Scientist: The target is a nuclear transport factor 2 family protein from Cyanophyceae, with this sequence: MLPATELRTLIKIAADACQTKNAKAFASLFTATGELIIPGYRFVGKEEIEQVTHSYLGACESVTITIQRIIVEGNQAVVEWVWSSVEKETGKQTYAENAIVVNFKAGAIARWREYSDKKTVNRKP

The starting minibinder is: GDEEIDALDRAEEYADDPMMGAWANLVVHKYLKNGSPAQRRRVIEIVRRLSKIPRFKALRKYLNQ

Predicted complex (target, then binder):
């Protein structure tokens, strides 16, 4: 069982990888069979996670994440964070308040399950 | 499987979801690489339609066969 400080560090690295659009760094945090679960989608393994993250982040002009709280218990964590992004082609802004349940195994992410309270702000002229 | 291609065929219903764009790219790549001839043909037909939609325009790269 890793110390809580190390689990918090892995989560902060995950947030930084998203903000810098580094899909490889994000996927590298997962186990070989790790799961990325978001509403309506499930991806398994580093290759799928890297590819989908690359495509998603590549469509963003900017991504900002504010971590609000990390609760650690054993080999699990719950992350509350705010995601703010702008889409390159449309300028559409996404604001999401996420709760993320993270399960760790052997110092890596075995499951990252997101729950989202999402608002997409698109002001028409 | 064919169920995944069925979901791809309906992807335009979720065109407001940026993750649907990323997911579609993953699925198209998978079946063009590893699918049966029938699955590849079906995926190409779907891509021709979807690539005209802004969310899915990145799929145009698969139409240069």
């Amino acid at each position: 069982m890793l110390p809580a400080t190390e689990l918090r560090t892995l989560i902060k690295i995950a947030a930084d990888a998203c903000q810098t659009k580094n899909a490889k760094a994000f996927a590298s945090l997962f186990t070989a069979t790790g799961e990325l679960i978001i509403p309506g989608y499930r991806f398994v393994g580093k290759e799928e996670i890297e590819q989908v993250t690359h495509s998603y982040l590549g469509a963003c002009e900017s991504v900002t994440i504010t971590i609000q709280r990390i609760i650690v218990e054993g080999n699990q964590a719950v992350v509350e964070w705010v995601w703010s992004s702008v889409e390159k082609e449309t300028g559409k802004q996404t604001y999401a308040e996420n709760a993320i349940v993270v399960n760790f195994k052997a110092g890596a992410i075995a499951r990252w399950r997101e729950y989202s309270d999402k608002k997409t702000v698109n002001r028409k002229p | 499987g064919d169920e995944e291609i069925d979901a791809l065929d309906r992807a335009e219903e979720y065109a407001d979801d940026p993750m649907m764009g990323a997911w579609a790219n993953l699925v198209v790549h998978k079946y063009l690489k590893n699918g049966s001839p029938a699955q590849r043909r079906r995926v190409i037909e779907i891509v021709r339609r979807l690539s005209k939609i802004p969310r899915f325009k990145a799929l145009r790269k698969y139409l240069n066969q």

All the structures and outcomes here come from computed models of the complex, with nothing measured.

What happens in the first round, with binder Asp17 to Ser?

Colleague: Asp17 sits in a loop and hydrogen bonds to target Tyr41. The substitution brings a large predicted loss, so the starting design remains the reference, the best so far and the basis for the next round. The models cannot place the serine variant reliably on the target. Serine can form hydrogen bonds too, but it may lack the reach or charge needed here.

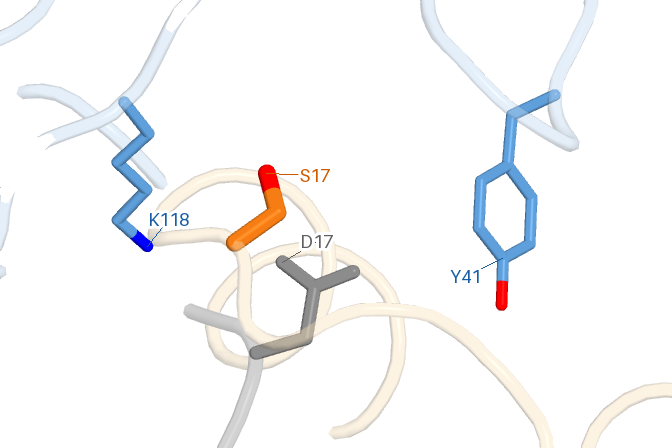
Binder Asp17 to Ser is shown near target Tyr41 and Lys118, with the old side chain gray, the new one orange and the target's residues blue. These views use one predicted model apiece and draw its polar contacts as dashes; some don't hold up in repeat predictions, and the text doesn't count them.

Scientist: What about binder Arg55 to Glu?

Colleague: Arg55, also in a loop, forms a salt bridge with target Glu87. The modelled interface deteriorates, and arginine stays. Glu55 makes no consistent contact with the target, probably because an acidic side chain cannot supply the positive charge that pairs with Glu87.

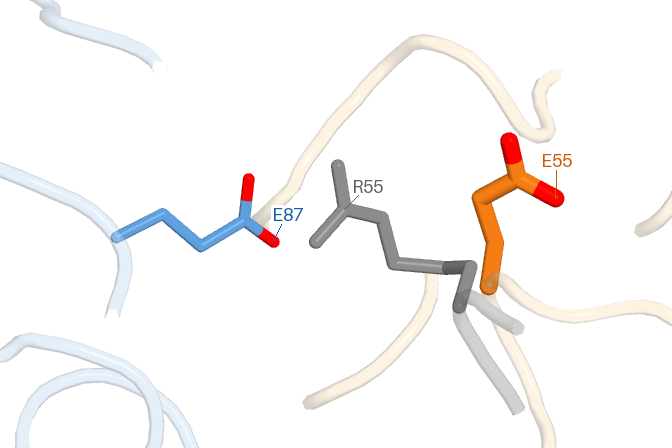
Binder Arg55 to Glu is shown with target Glu87.

Scientist: How does binder Met20 to Ala fare?

Colleague: Met20, in the second helix, rests against target Tyr41 and hydrogen bonds to it through the backbone. The prediction is essentially unchanged, and the reference keeps methionine. Ala20 gives up the packing but retains the backbone bond, which suggests that the main chain matters more here than the side chain.

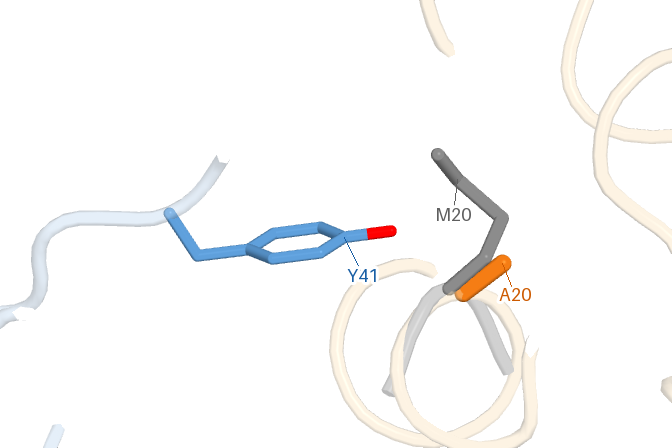
Binder Met20 to Ala is shown beside target Tyr41.

Scientist: And binder Arg55 to Leu?

Colleague: This again replaces the partner of target Glu87. The result is a predicted loss, and the substitution is dropped. Leu55 finds no lasting hold on the target. Since a neutral residue also does worse, the missing salt bridge seems enough to explain a loss, even without charge repulsion.

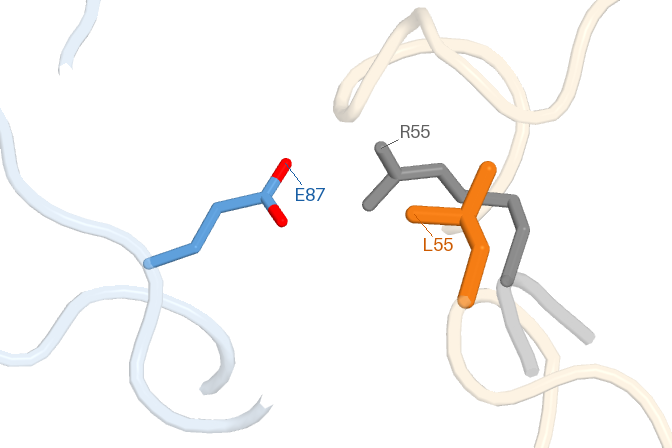
Binder Arg55 to Leu is shown with target Glu87.

Scientist: What does binder Asp17 to Tyr do?

Colleague: It exchanges the carboxylate that bonds to target Tyr41 for an aromatic ring bearing a hydroxyl. The modelled interface deteriorates sharply, so Asp17 stays. No dependable arrangement of the complex emerges. As with serine, a hydroxyl appears to be a poor stand-in for the charged group.

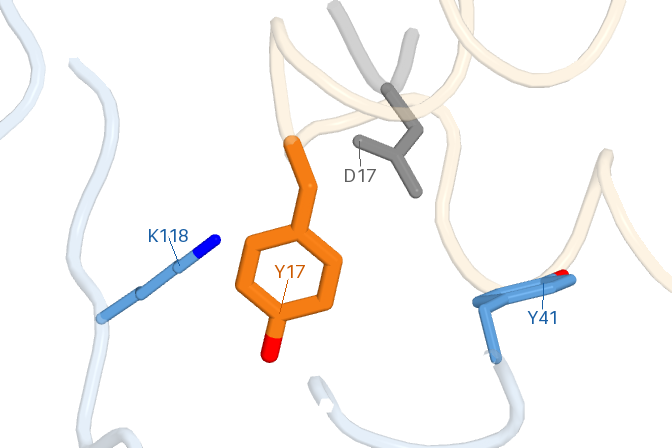
Binder Asp17 to Tyr is shown near target Tyr41 and Lys118.

Scientist: How about binder Asp17 to Met?

Colleague: The same hydrogen bond to target Tyr41 is involved. There is a large predicted loss, leaving the reference as it is. The binder's position becomes too uncertain to read new contacts. Methionine is flexible but largely nonpolar, so adaptable shape apparently cannot make up for aspartate's chemistry.

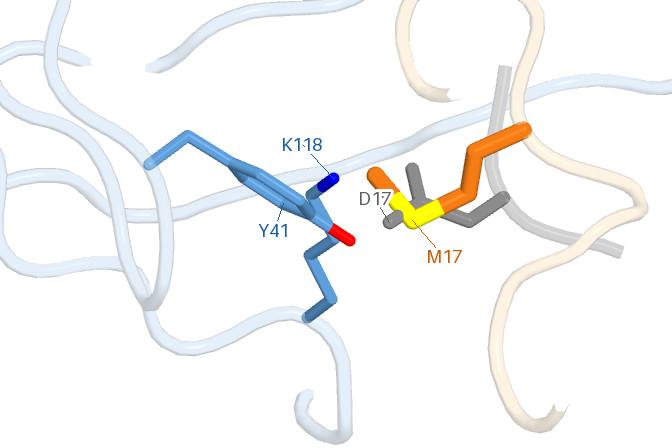
Binder Asp17 to Met is shown near target Tyr41 and Lys118.

Scientist: And binder Asp17 to Trp?

Colleague: Here the short partner of target Tyr41 gives way to the largest side chain. The modelled interface deteriorates severely, and aspartate is retained. Again the models offer no trustworthy placement. Bulk may contribute, but small serine also fares badly, so the likeliest shared cause is removal of the carboxylate, a strong hydrogen bond acceptor.

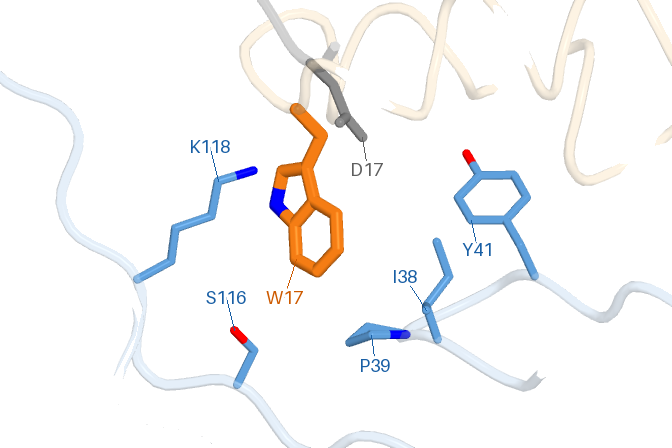
Binder Asp17 to Trp is shown among target Ile38, Pro39, Tyr41, Ser116 and Lys118.

Scientist: What comes of binder Asn25 to Thr?

Colleague: Asn25, in the second helix, only grazes target Ser55. The modelled interface holds about level, and the reference keeps asparagine. Thr25 brushes Ser55 just as lightly, so trading one small, neutral polar residue for another seems to offer the target nothing new.

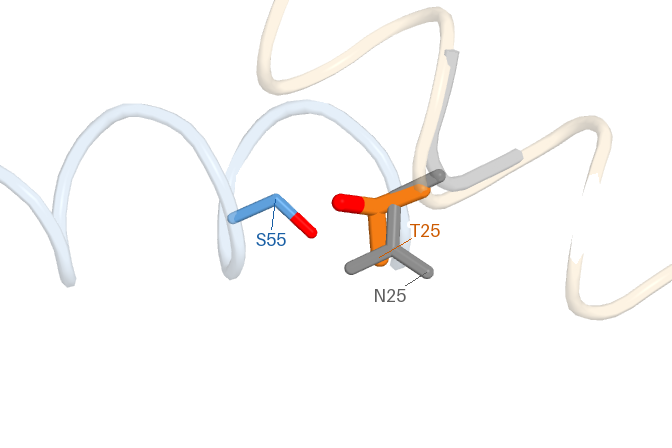
Binder Asn25 to Thr is shown beside target Ser55.

Scientist: What about binder Asn25 to Asp?

Colleague: The starting point is that same faint contact with target Ser55. This round gives a predicted gain, and the Asp25 design becomes the reference. Asp25 settles against Ser55, while binder His29, a helical turn away, now meets target Gln51. Aspartate is close to asparagine in shape, so its charge or altered hydrogen bonding may seat the helix better, though the contacts do not reveal how.

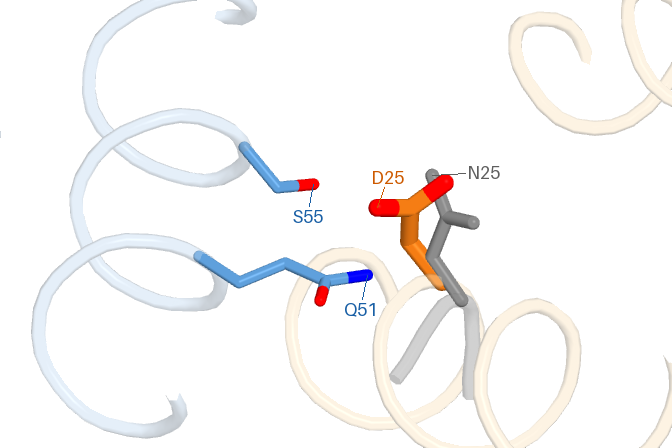
Binder Asn25 to Asp is shown with target Gln51 and Ser55.

Scientist: How does binder His29 to Tyr fare?

Colleague: In the new reference, His29 lies against target Gln51. The modelled interface improves, and the reference now carries both Asp25 and Tyr29. Tyrosine keeps the Gln51 contact, and also leans on target Glu47 and hydrogen bonds to it. Salt bridges appear from binder Lys30 to target Glu48 and from binder Lys33 to Glu47, while binder Ala22 loses touch with target Val52. The longer aromatic side chain, whose hydroxyl suits a carboxylate partner, plausibly anchors this end of the helix at the acidic patch.

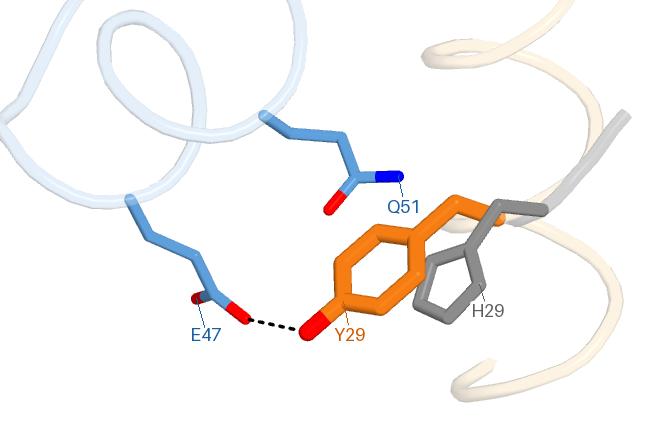
Binder His29 to Tyr is shown with target Glu47 and Gln51.

Scientist: What happens with binder Ala22 to Leu?

Colleague: Ala22, in the second helix, nestles against target Ser55 and Tyr56. A large predicted loss follows, and alanine stays. The leucine variant has no well-defined docking position. Alanine's methyl group probably fits where the binder and target helices run close together, and leucine would push them apart.

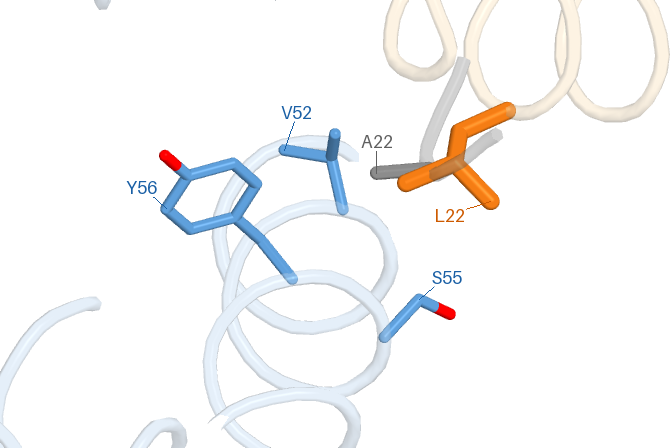
Binder Ala22 to Leu is shown among target Val52, Ser55 and Tyr56.

Scientist: And binder Leu26 to Arg?

Colleague: Leu26, one turn further along, contacts target Phe43, Glu48 and Gln51. The modelled interface deteriorates greatly, so the reference keeps leucine. The complex is too uncertain to assign contacts to arginine. Although Glu48 might look like a charge partner, this spot probably needs a compact hydrophobic group against Phe43, and partly burying a charge is costly.

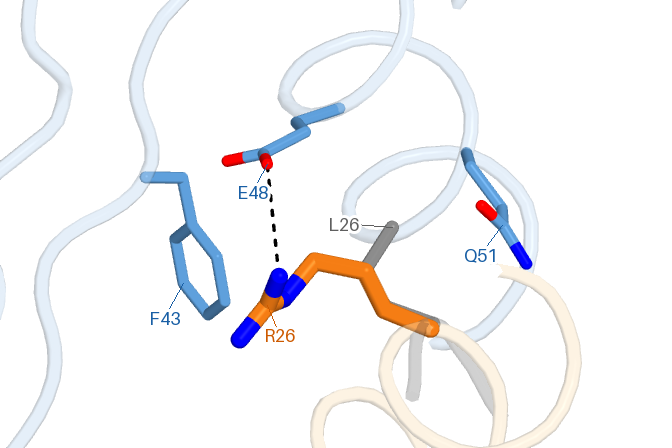
Binder Leu26 to Arg is shown among target Phe43, Glu48 and Gln51.

Scientist: What does binder Lys33 to Glu do?

Colleague: Lys33, late in the second helix, has a salt bridge to target Glu47. Reversing its charge produces a predicted loss, and lysine is kept. Glu33 has no stable target partner. That suggests the bridge contributes, although this round cannot separate lost attraction from added repulsion.

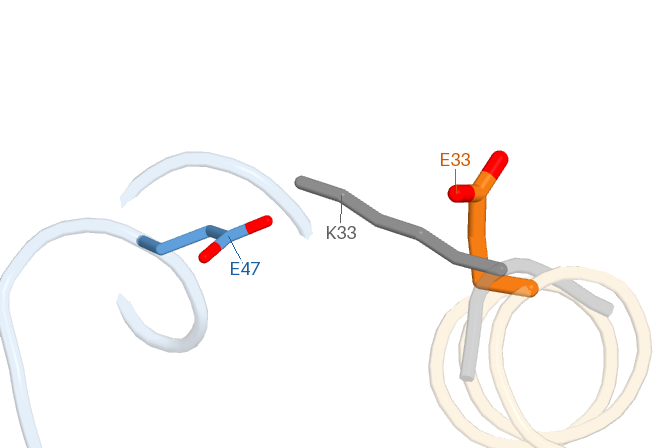
Binder Lys33 to Glu is shown with target Glu47.

Scientist: How about binder Asp25 to Tyr?

Colleague: In the current reference, Asp25 sits against target Ser55 and also hydrogen bonds to target Gln51. With tyrosine the modelled interface deteriorates, so Asp25 remains. Tyr25 lies against target His54 and Ser55, and binder Ala22 regains target Val52, but the bond from position 25 to Gln51 is gone. The added packing seems to be worth less than the small carboxylate's polar fit.

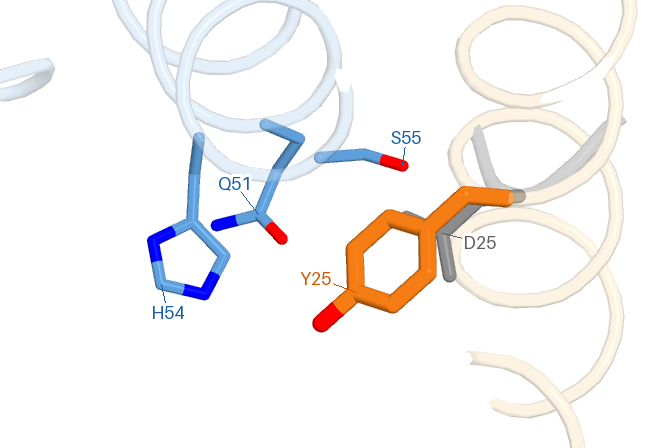
Binder Asp25 to Tyr is shown with target Gln51, His54 and Ser55.

Scientist: What comes of binder Leu26 to Pro?

Colleague: This replaces the leucine tucked against target Phe43, Glu48 and Gln51. The predicted loss is large, and the substitution is set aside. The models settle on no convincing bound arrangement. Like arginine, proline removes leucine's hydrophobic fit, and because it lacks a backbone amide hydrogen it may also distort the helix.

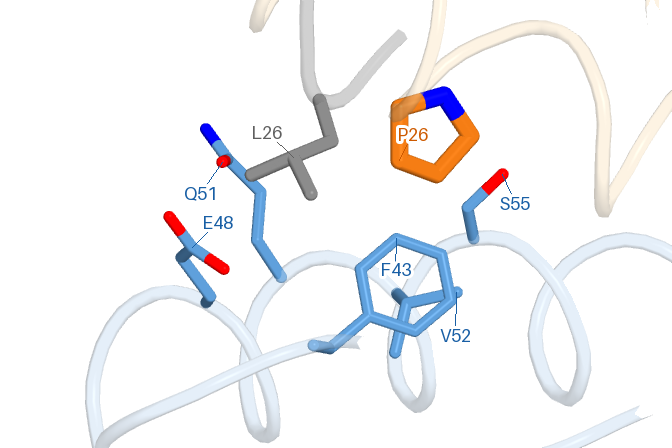
Binder Leu26 to Pro is shown among target Phe43, Glu48, Gln51, Val52 and Ser55.

Scientist: And binder Arg55 to Ile?

Colleague: Arg55 still pairs with target Glu87 in the reference. The round ends in a predicted loss, so arginine stays. Ile55 only skims Glu87. Elsewhere, binder Ala22 touches target Val52, binder Asp25 hydrogen bonds to target Ser55, and binder Lys57 rests against target Glu89. These additions apparently do not offset the missing salt bridge, which fits the results for glutamate and leucine.

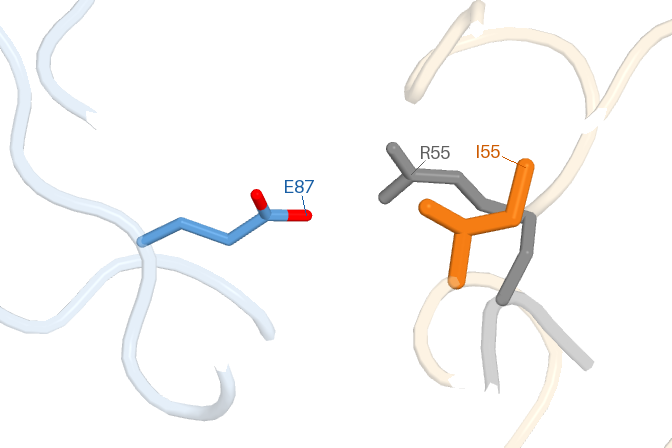
Binder Arg55 to Ile is shown with target Glu87.

Scientist: Which design is best overall?

Colleague: The one carrying Asn25 to Asp and His29 to Tyr. It shows a large predicted gain over the start, and its interface is modelled with confidence. Its sequence is: GDEEIDALDRAEEYADDPMMGAWADLVVYKYLKNGSPAQRRRVIEIVRRLSKIPRFKALRKYLNQ

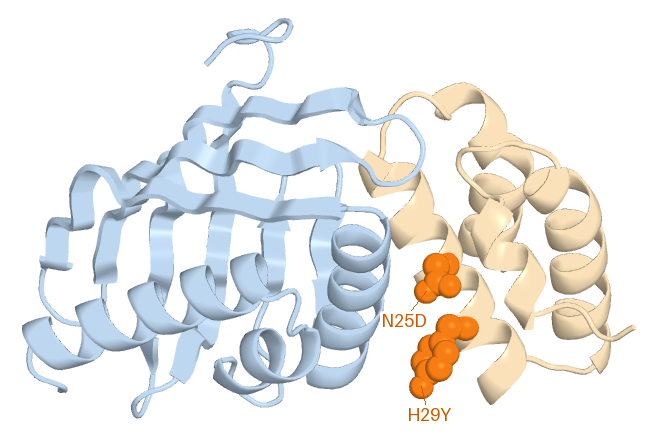
The whole final complex is shown with the target pale blue, the binder pale orange and the substituted side chains, Asp25 and Tyr29, as orange spheres.

Scientist: So what does this target want from a binder?

Colleague: The predictions favor a helix that presents a hydrophobic face to the target's aromatic residues. Binder Met19 contacts target Ile38, Tyr41, Phe43 and Tyr56, binder Trp23 covers Tyr41 and Phe43, and binder Pro18 meets Tyr56, though no round tests those binder positions. On the same face, the models prefer a small alanine at binder position 22 and leucine at 26. Just before the helix, they strongly prefer aspartate at 17, bonded to target Tyr41. Position 20 tolerates alanine, with its backbone bond intact.

Around that core, the predictions favor matched polar groups: binder Asp25 against target Gln51 and Ser55, and binder Tyr29 reaching target Glu47. Positive side chains suit the target's glutamates, with binder Lys33 facing Glu47 and binder Arg55 facing Glu87. Binder Lys30 and Lys57 pair with target Glu48 and Glu89 respectively, and binder Tyr62 hydrogen bonds to target Gln51, but their individual value is untested.

The binder changes that the predictions most disfavor are removing the carboxylate at 17, enlarging 22 to leucine, and putting arginine or proline at 26. Also worth avoiding, at a smaller predicted cost, are tyrosine at 25, a reversed charge at 33 and loss of the positive charge at 55.